Trials on a Minibinder for a Nucleotidyltransferase Family Protein

The target is a nucleotidyltransferase family protein from Parashewanella spongiae.

Target sequence: MLNRQGDRLEQLTSWIKSDEVRMHALKTASQVAAMFQLEEHLLAAGFVRNLVWDKLHCLTDNTLTDVDFIYFEPNDISIQTEKNIEQALTILSPQVPWSVRNQARMHIRNGDAPYTSIADAMSYWPEQETANGIKLLDGELKFVSVFGLDLVFNLTISHNLKREIKTFQQRIEQKNWQKIYPLLSIICNK

Starting binder, 64 residues: MSESEIRKLFKGSTIEQLEEHTEEFFEMLRNAIKNGESPKQIEILFKIFITLARMYKEKRKEEQ

This is the structural model for those sequences.
Amino acid sequence: MLNRQGDRLEQLTSWIKSDEVRMHALKTASQVAAMFQLEEHLLAAGFVRNLVWDKLHCLTDNTLTDVDFIYFEPNDISIQTEKNIEQALTILSPQVPWSVRNQARMHIRNGDAPYTSIADAMSYWPEQETANGIKLLDGELKFVSVFGLDLVFNLTISHNLKREIKTFQQRIEQKNWQKIYPLLSIICNK
Amino acid sequence: MSESEIRKLFKGSTIEQLEEHTEEFFEMLRNAIKNGESPKQIEILFKIFITLARMYKEKRKEEQ
Repeated sequence: MLNRQGDRLEQLTSWIKSDEVRMHALKTASQVAAMFQLEEHLLAAGFVRNLVWDKLHCLTDNTLTDVDFIYFEPNDISIQTEKNIEQALTILSPQVPWSVRNQARMHIRNGDAPYTSIADAMSYWPEQETANGIKLLDGELKFVSVFGLDLVFNLTISHNLKREIKTFQQRIEQKNWQKIYPLLSIICNK
Repeated sequence: MSESEIRKLFKGSTIEQLEEHTEEFFEMLRNAIKNGESPKQIEILFKIFITLARMYKEKRKEEQ
């Protein structure tokens, strides 16, 4: 049995390190997270997922349309703090399309019990392949993969059973990922 | 201007005042960048903005 997890993490790390735009975003996110003393933050979702899909489709015109900065601060769920963080990110890196969201407040909108961590919040996202994130800490890349890297490397869009299938289907219709990434297979778990 | 000097200037501010000040200094910072003001002025405005935003976050935590 080949050790795919180690090889895939190494490959992802290599792709991130050679991606100047993503490395710049990671450095900026690390700086702002330190300024706001955030205990948990990641650049997540399409930041990781789309990189892998781009590489496996041999796409070279990959502009980042959203850079999802997520953090977890249950002691301050104000929208103003999200705005302040986004403003700081934008001052430092105005060309990066930042989107900032405190995962500690998302349970209200999602109809969930309160989450206990950034990874716990990510475990409820409608597509399993989206639940991947990365940060730069002390010059080292730190990766969080809630459902494992196999899914994103296998070119799938997989329904998370923690979410209703209708929510998953609406996301696929809205994003239309297969138009950009025709090798993707949709996996509807039952 | 140091972080401690900034904190002294805004000591005693309410959450609402910190929110207002943070927005005001962000707008001043954005305009300073747009108008090409000196790097030193931009750095000072950024430091004030960040300090106010951190004070806001700290005060939110205290009220929970």

Every structure here is a computed model, and every effect on binding is a score that a structure prediction model gives the interface, not a laboratory measurement.

1. Does pairing the replacements F46L and R60Y reduce binding to the target? Yes, it is predicted to reduce it, and by a wide margin, so the starting design remains the incumbent. Both positions are on the binder's helix 3. Phe46 lies against target Met35, Ile91 and Leu92, whereas Leu46 has no steady contact. Arg60 forms a salt bridge with target Asp76; Tyr60 still touches Asp76 and Ser78 but has no charge to pair. Leucine is smaller than phenylalanine and lacks its ring, which may leave the greasy patch poorly covered.

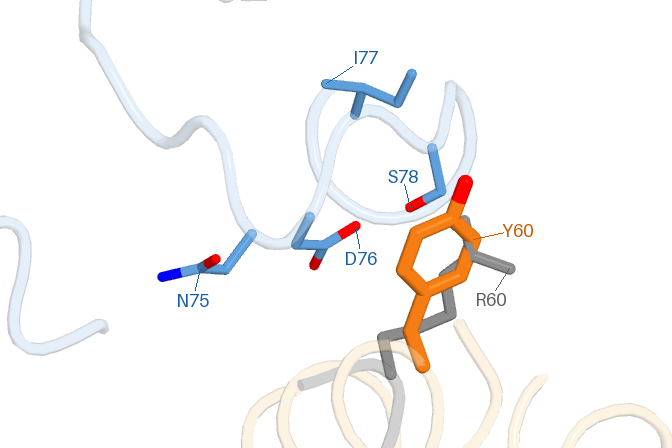
R60Y, with the old side chain in gray, the new one in orange and target residues Asn75, Asp76, Ile77 and Ser78 in blue. Here and below, any dashes link polar atoms that lie close in one sampled model; the text counts only contacts that most of the models share.

2. Relative to the incumbent, would E23N and Q64N together be expected to raise or lower binding to the target? Raise it, most likely, and both replacements are carried forward. Glu23, on helix 2, hydrogen-bonds to target Gln80 and forms a salt bridge with target Lys83; Asn23 keeps only the hydrogen bond. In the loop at the binder's end, Asn64 keeps the side-chain hydrogen bond that Gln64 makes to the backbone of target Asn75, with less packing around it. The contacts shrink, so they do not explain the gain.

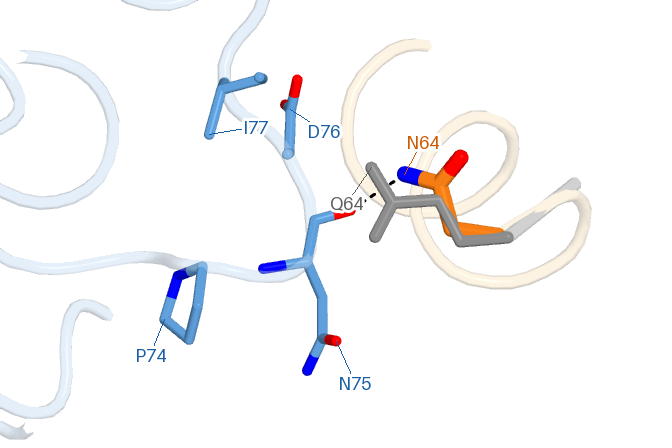
Q64N beside target residues Pro74, Asn75, Asp76 and Ile77.

3. Would the variant with G12D and N23D be preferred over the incumbent for engaging the target? No, the incumbent is predicted to bind better. Residue 12 sits in a loop of the binder and has no steady contact with the target, either as glycine or as aspartate. On helix 2, Asp23 keeps the hydrogen bond to target Gln80 and adds a salt bridge with target Lys83. That looks like an improvement on paper, so the listed contacts leave the decline unexplained, and either replacement could be responsible.

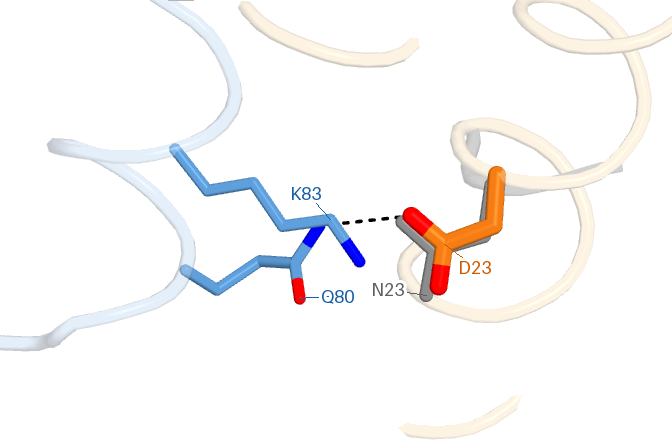
N23D beside target residues Gln80 and Lys83.

4. Is binding to the target preserved, improved or reduced following R54W with N64G? Reduced, according to the prediction, and severely; the incumbent stays. In the incumbent, the side chain of Arg54 on helix 3 hydrogen-bonds to the backbone of target Met35 and rests against that residue, while Asn64 hydrogen-bonds to the backbone of target Asn75. The model does not place the new variant reliably, so its contacts cannot be read. One plausible factor is that glycine has no side chain with which to replace asparagine's hydrogen bond.

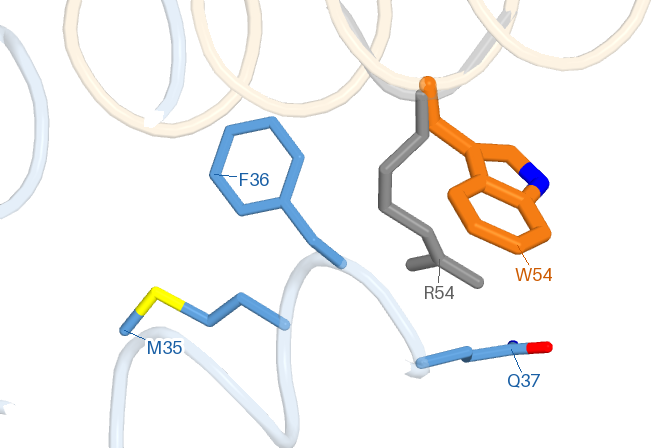
R54W beside target residues Met35, Phe36 and Gln37.

5. When comparing with the incumbent, does the version with N23S and I33F have improved binding to the target? No, binding is predicted to decline sharply. Both residues are on the binder's helix 2. Ser23 loses the hydrogen bond that Asn23 makes to target Gln80, perhaps because serine's side chain is shorter. Phe33 still rests against target Ile91, as Ile33 does, so the contact list shows no loss there. It cannot say how the blame divides between the two.

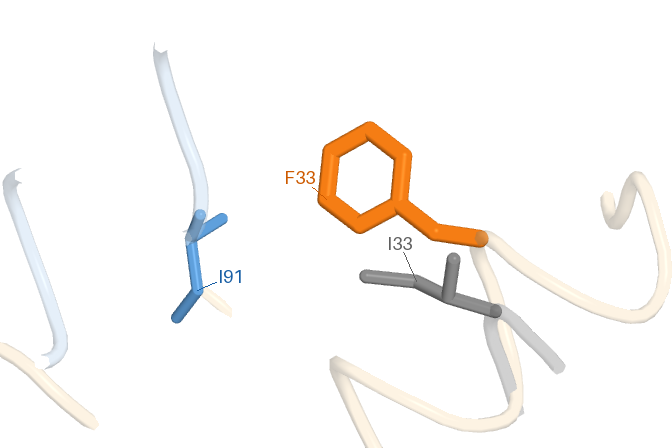
I33F beside target residue Ile91.

6. Does combining R60L with N64H reduce binding to the target? Yes, a plain reduction is predicted, and the incumbent is unchanged. On helix 3, Leu60 still touches target Asp76 but gives up Arg60's salt bridge with it and the contact with target Ser78. In the end loop, His64 has no steady contact, so the hydrogen bond to the backbone of target Asn75 is gone. Leucine carries no charge to answer an acidic residue, which may be part of the cost, though the lost hydrogen bond is an equal suspect.

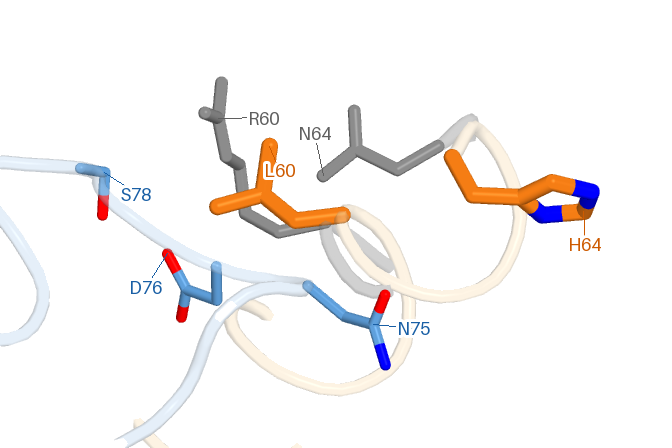
R60L and N64H beside target residues Asn75, Asp76 and Ser78.

7. Relative to the incumbent, would E19Q plus F46L be expected to raise or lower binding to the target? Lower it, most likely, and by a large amount. Gln19, on helix 2, stays against target Gln80 and gains a hydrogen bond to it. On helix 3, Leu46 keeps only a slight contact with target Leu92, where Phe46 also covers Met35 and Ile91. Nearby, the binder's Arg54 no longer rests against target Met35. The smaller side chain at 46 probably outweighs whatever the new hydrogen bond offers.

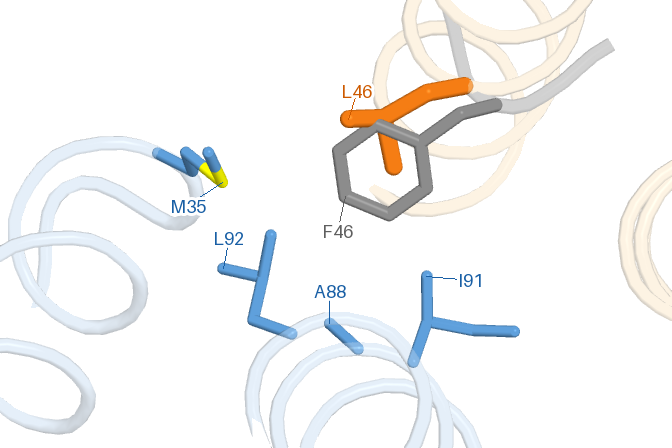
F46L beside target residues Met35, Ala88, Ile91 and Leu92.

8. Would the variant carrying A53M and R54V be preferred over the incumbent for engaging the target? No, the incumbent is predicted to bind far better. These neighbors on helix 3 both touch the target in the incumbent: Ala53 meets Phe36 and Asn84, and Arg54 hydrogen-bonds to the backbone of Met35. Met53 and Val54 have no steady contact, and the binder as a whole adopts a different pose. Methionine is much bulkier than alanine, so crowding at 53 may contribute, but valine also removes the arginine's hydrogen bond.

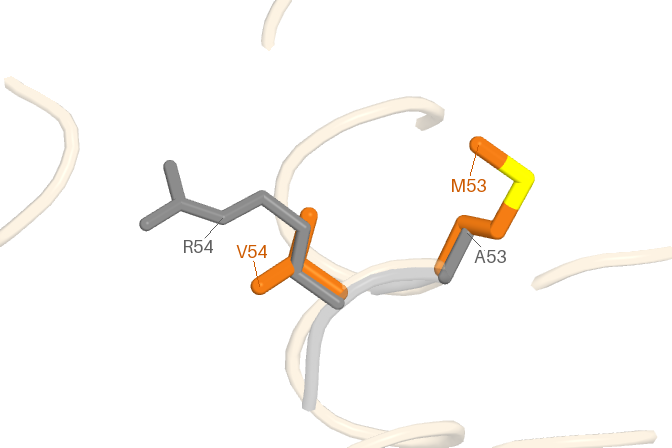
R54V and A53M, with the old binder laid onto the new pose and no target residue close enough to be drawn.

9. Is binding to the target preserved, improved or reduced following F49M and K61L? Reduced, the prediction says, so the incumbent holds its place. Both positions are on helix 3. Phe49 lies against target Asn84, Gln87 and Ala88; Met49 keeps only Ala88. Leu61 still touches target Asn75, as Lys61 does, but without the positive charge. Methionine lacks the broad aromatic ring, which may be why it covers less of this surface.

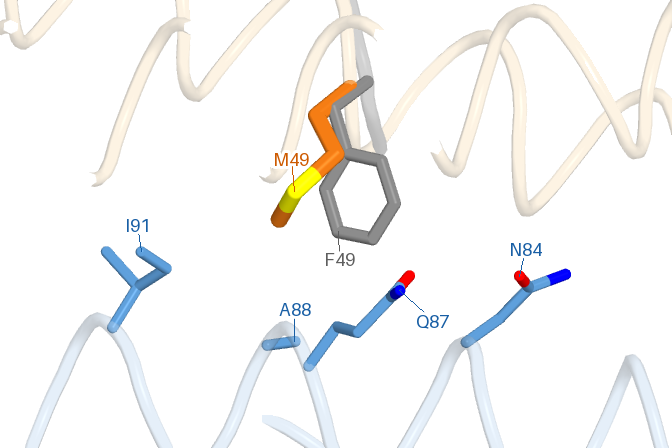
F49M beside target residues Asn84, Gln87, Ala88 and Ile91.

10. When comparing with the incumbent, does the version with A53I and Y56N have improved binding to the target? No, a steep decline is predicted. In the incumbent, Ala53 on helix 3 touches target Phe36 and Asn84, and Tyr56, further along the same helix, lies against target Ser78 and Gln80. The variant has no reliably modelled pose, so its contacts say nothing. Isoleucine is larger than alanine and asparagine smaller than tyrosine; either change of size could upset the fit.

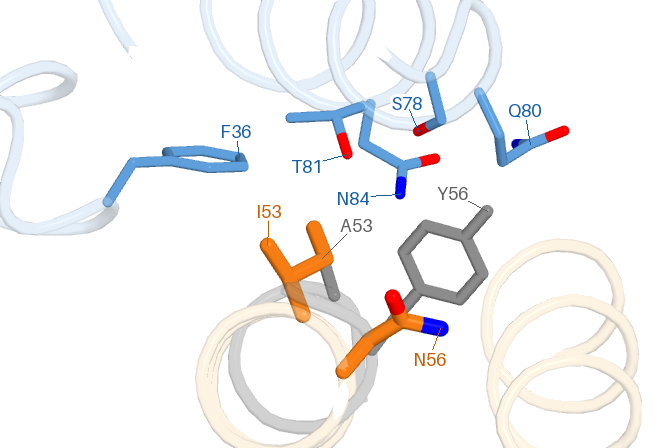
A53I and Y56N beside target residues Phe36, Ser78, Gln80, Thr81 and Asn84.

11. Does joining N23D to F46L reduce binding to the target? Yes, it is predicted to do so markedly, and the incumbent is kept. Asp23, on helix 2, holds the hydrogen bond to target Gln80 and adds a salt bridge with target Lys83. Leu46, on helix 3, is left with a faint contact with target Ile91, having lost Met35 and Leu92. As in the other pairs containing F46L, the smaller, non-aromatic side chain is the likelier source of the loss, although no trial tests it alone.

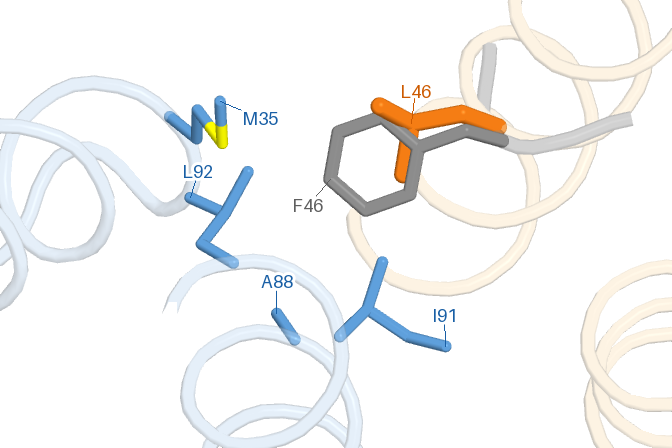
F46L in the pair with N23D, beside target residues Met35, Ala88, Ile91 and Leu92.

12. Relative to the incumbent, would I33N together with Y56F be expected to raise or lower binding to the target? Lower it, most likely. Asn33, on helix 2, makes only a marginal contact with target Ile91, which Ile33 meets firmly. Phe56, on helix 3, retains tyrosine's contacts with target Ser78 and Gln80, lacking only the hydroxyl group. Putting a polar amide opposite a greasy isoleucine is a reasonable explanation, but the missing hydroxyl cannot be ruled out.

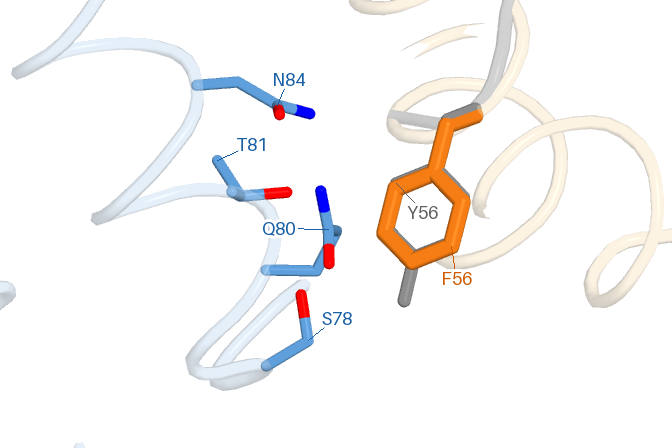
Y56F beside target residues Ser78, Gln80, Thr81 and Asn84.

13. Would the variant with N23D and N64I be preferred over the incumbent for engaging the target? No, the incumbent is predicted to bind much better. Asp23 again pairs with target Lys83 while keeping its hydrogen bond to target Gln80. In the end loop, Ile64 only grazes target Asn75 and loses the hydrogen bond to its backbone. Isoleucine's side chain cannot hydrogen-bond at all, which probably hurts here, though the share owed to N23D is unknown.

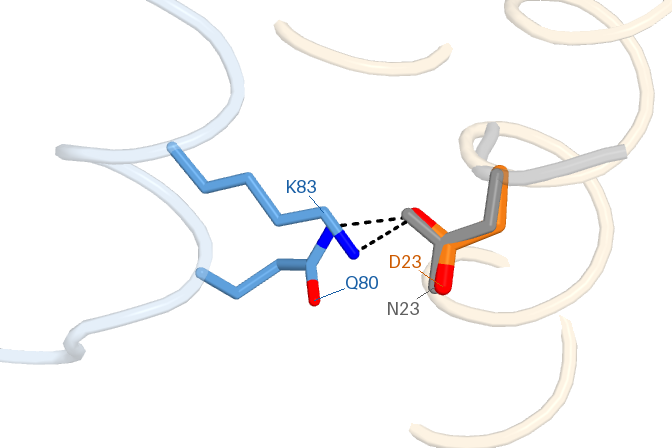
N23D in the pair with N64I, beside target residues Gln80 and Lys83.

14. Is binding to the target preserved, improved or reduced following K57H with R60V? Improved, the prediction suggests, and both replacements join the incumbent. On helix 3, Lys57 has a salt bridge with target Glu73; His57 gives that up but touches Glu73, Asp76 and Thr81 and hydrogen-bonds to Asp76. Val60 still touches Asp76, without Arg60's salt bridge or its contact with Ser78. The binder's Lys61 now reaches Glu73 as well. The new hydrogen bond and contacts may compensate for the lost charge pairs, but the two replacements are not separated.

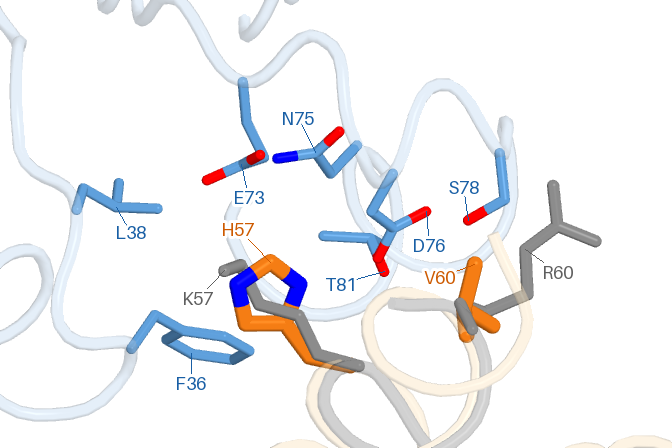
K57H and R60V beside target residues Phe36, Leu38, Glu73, Asn75, Asp76, Ser78 and Thr81.

15. When comparing with the incumbent, does the version with F46I and N64Y have improved binding to the target? No, binding is predicted to fall a long way. Ile46, on helix 3, keeps target Ile91 but loses Met35 and Leu92. Tyr64, in the end loop, stays against target Asn75 without the hydrogen bond to its backbone. Around them, the binder's Phe49 gains contact with Ile91 while Ile33 loses it. Isoleucine is smaller than phenylalanine and probably spans less of the patch.

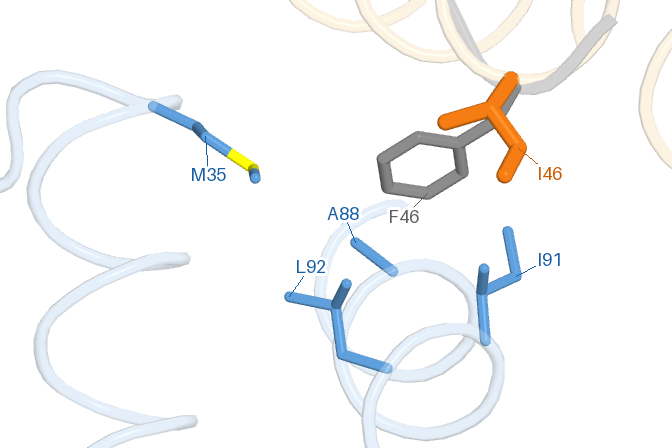
F46I beside target residues Met35, Ala88, Ile91 and Leu92.

The best design is therefore the incumbent from trial 14, carrying E23N, Q64N, K57H and R60V, and it is predicted to bind far better than the start: MSESEIRKLFKGSTIEQLEEHTNEFFEMLRNAIKNGESPKQIEILFKIFITLARMYHEKVKEEN

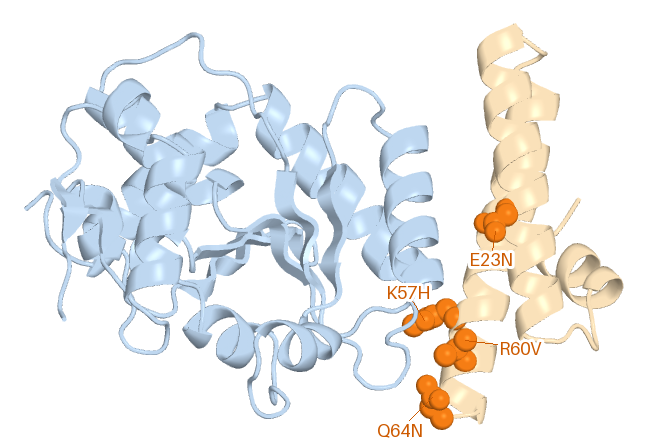
The whole final complex, with the target in pale blue, the binder in pale orange and the side chains that differ from the start as orange spheres.

What does this target want from a binder? The predictions favor a large aromatic side chain at 46, against target Met35, Ile91 and Leu92: leucine and isoleucine there always accompany a large loss, whatever the partner. Phenylalanine at 49 and a greasy residue at 33 also look favorable, on thinner evidence. Position 53 appears to want small alanine, and 54 arginine, which hydrogen-bonds to the backbone of Met35; every variant tried at either does far worse, always in a pair. At 64, asparagine keeps a hydrogen bond to the backbone of Asn75 that glycine, histidine, isoleucine and tyrosine all fail to show.

Near acidic Glu73 and Asp76, histidine at 57 with valine at 60 is favored as a pair, beside Lys61, which forms a salt bridge with Glu73 in the final model. At 23, asparagine is favored, and a salt bridge with Lys83 is no guarantee of a gain. The things to avoid are shrinking the aromatic at 46, adding bulk at 53, and judging a replacement by its count of charge pairs alone.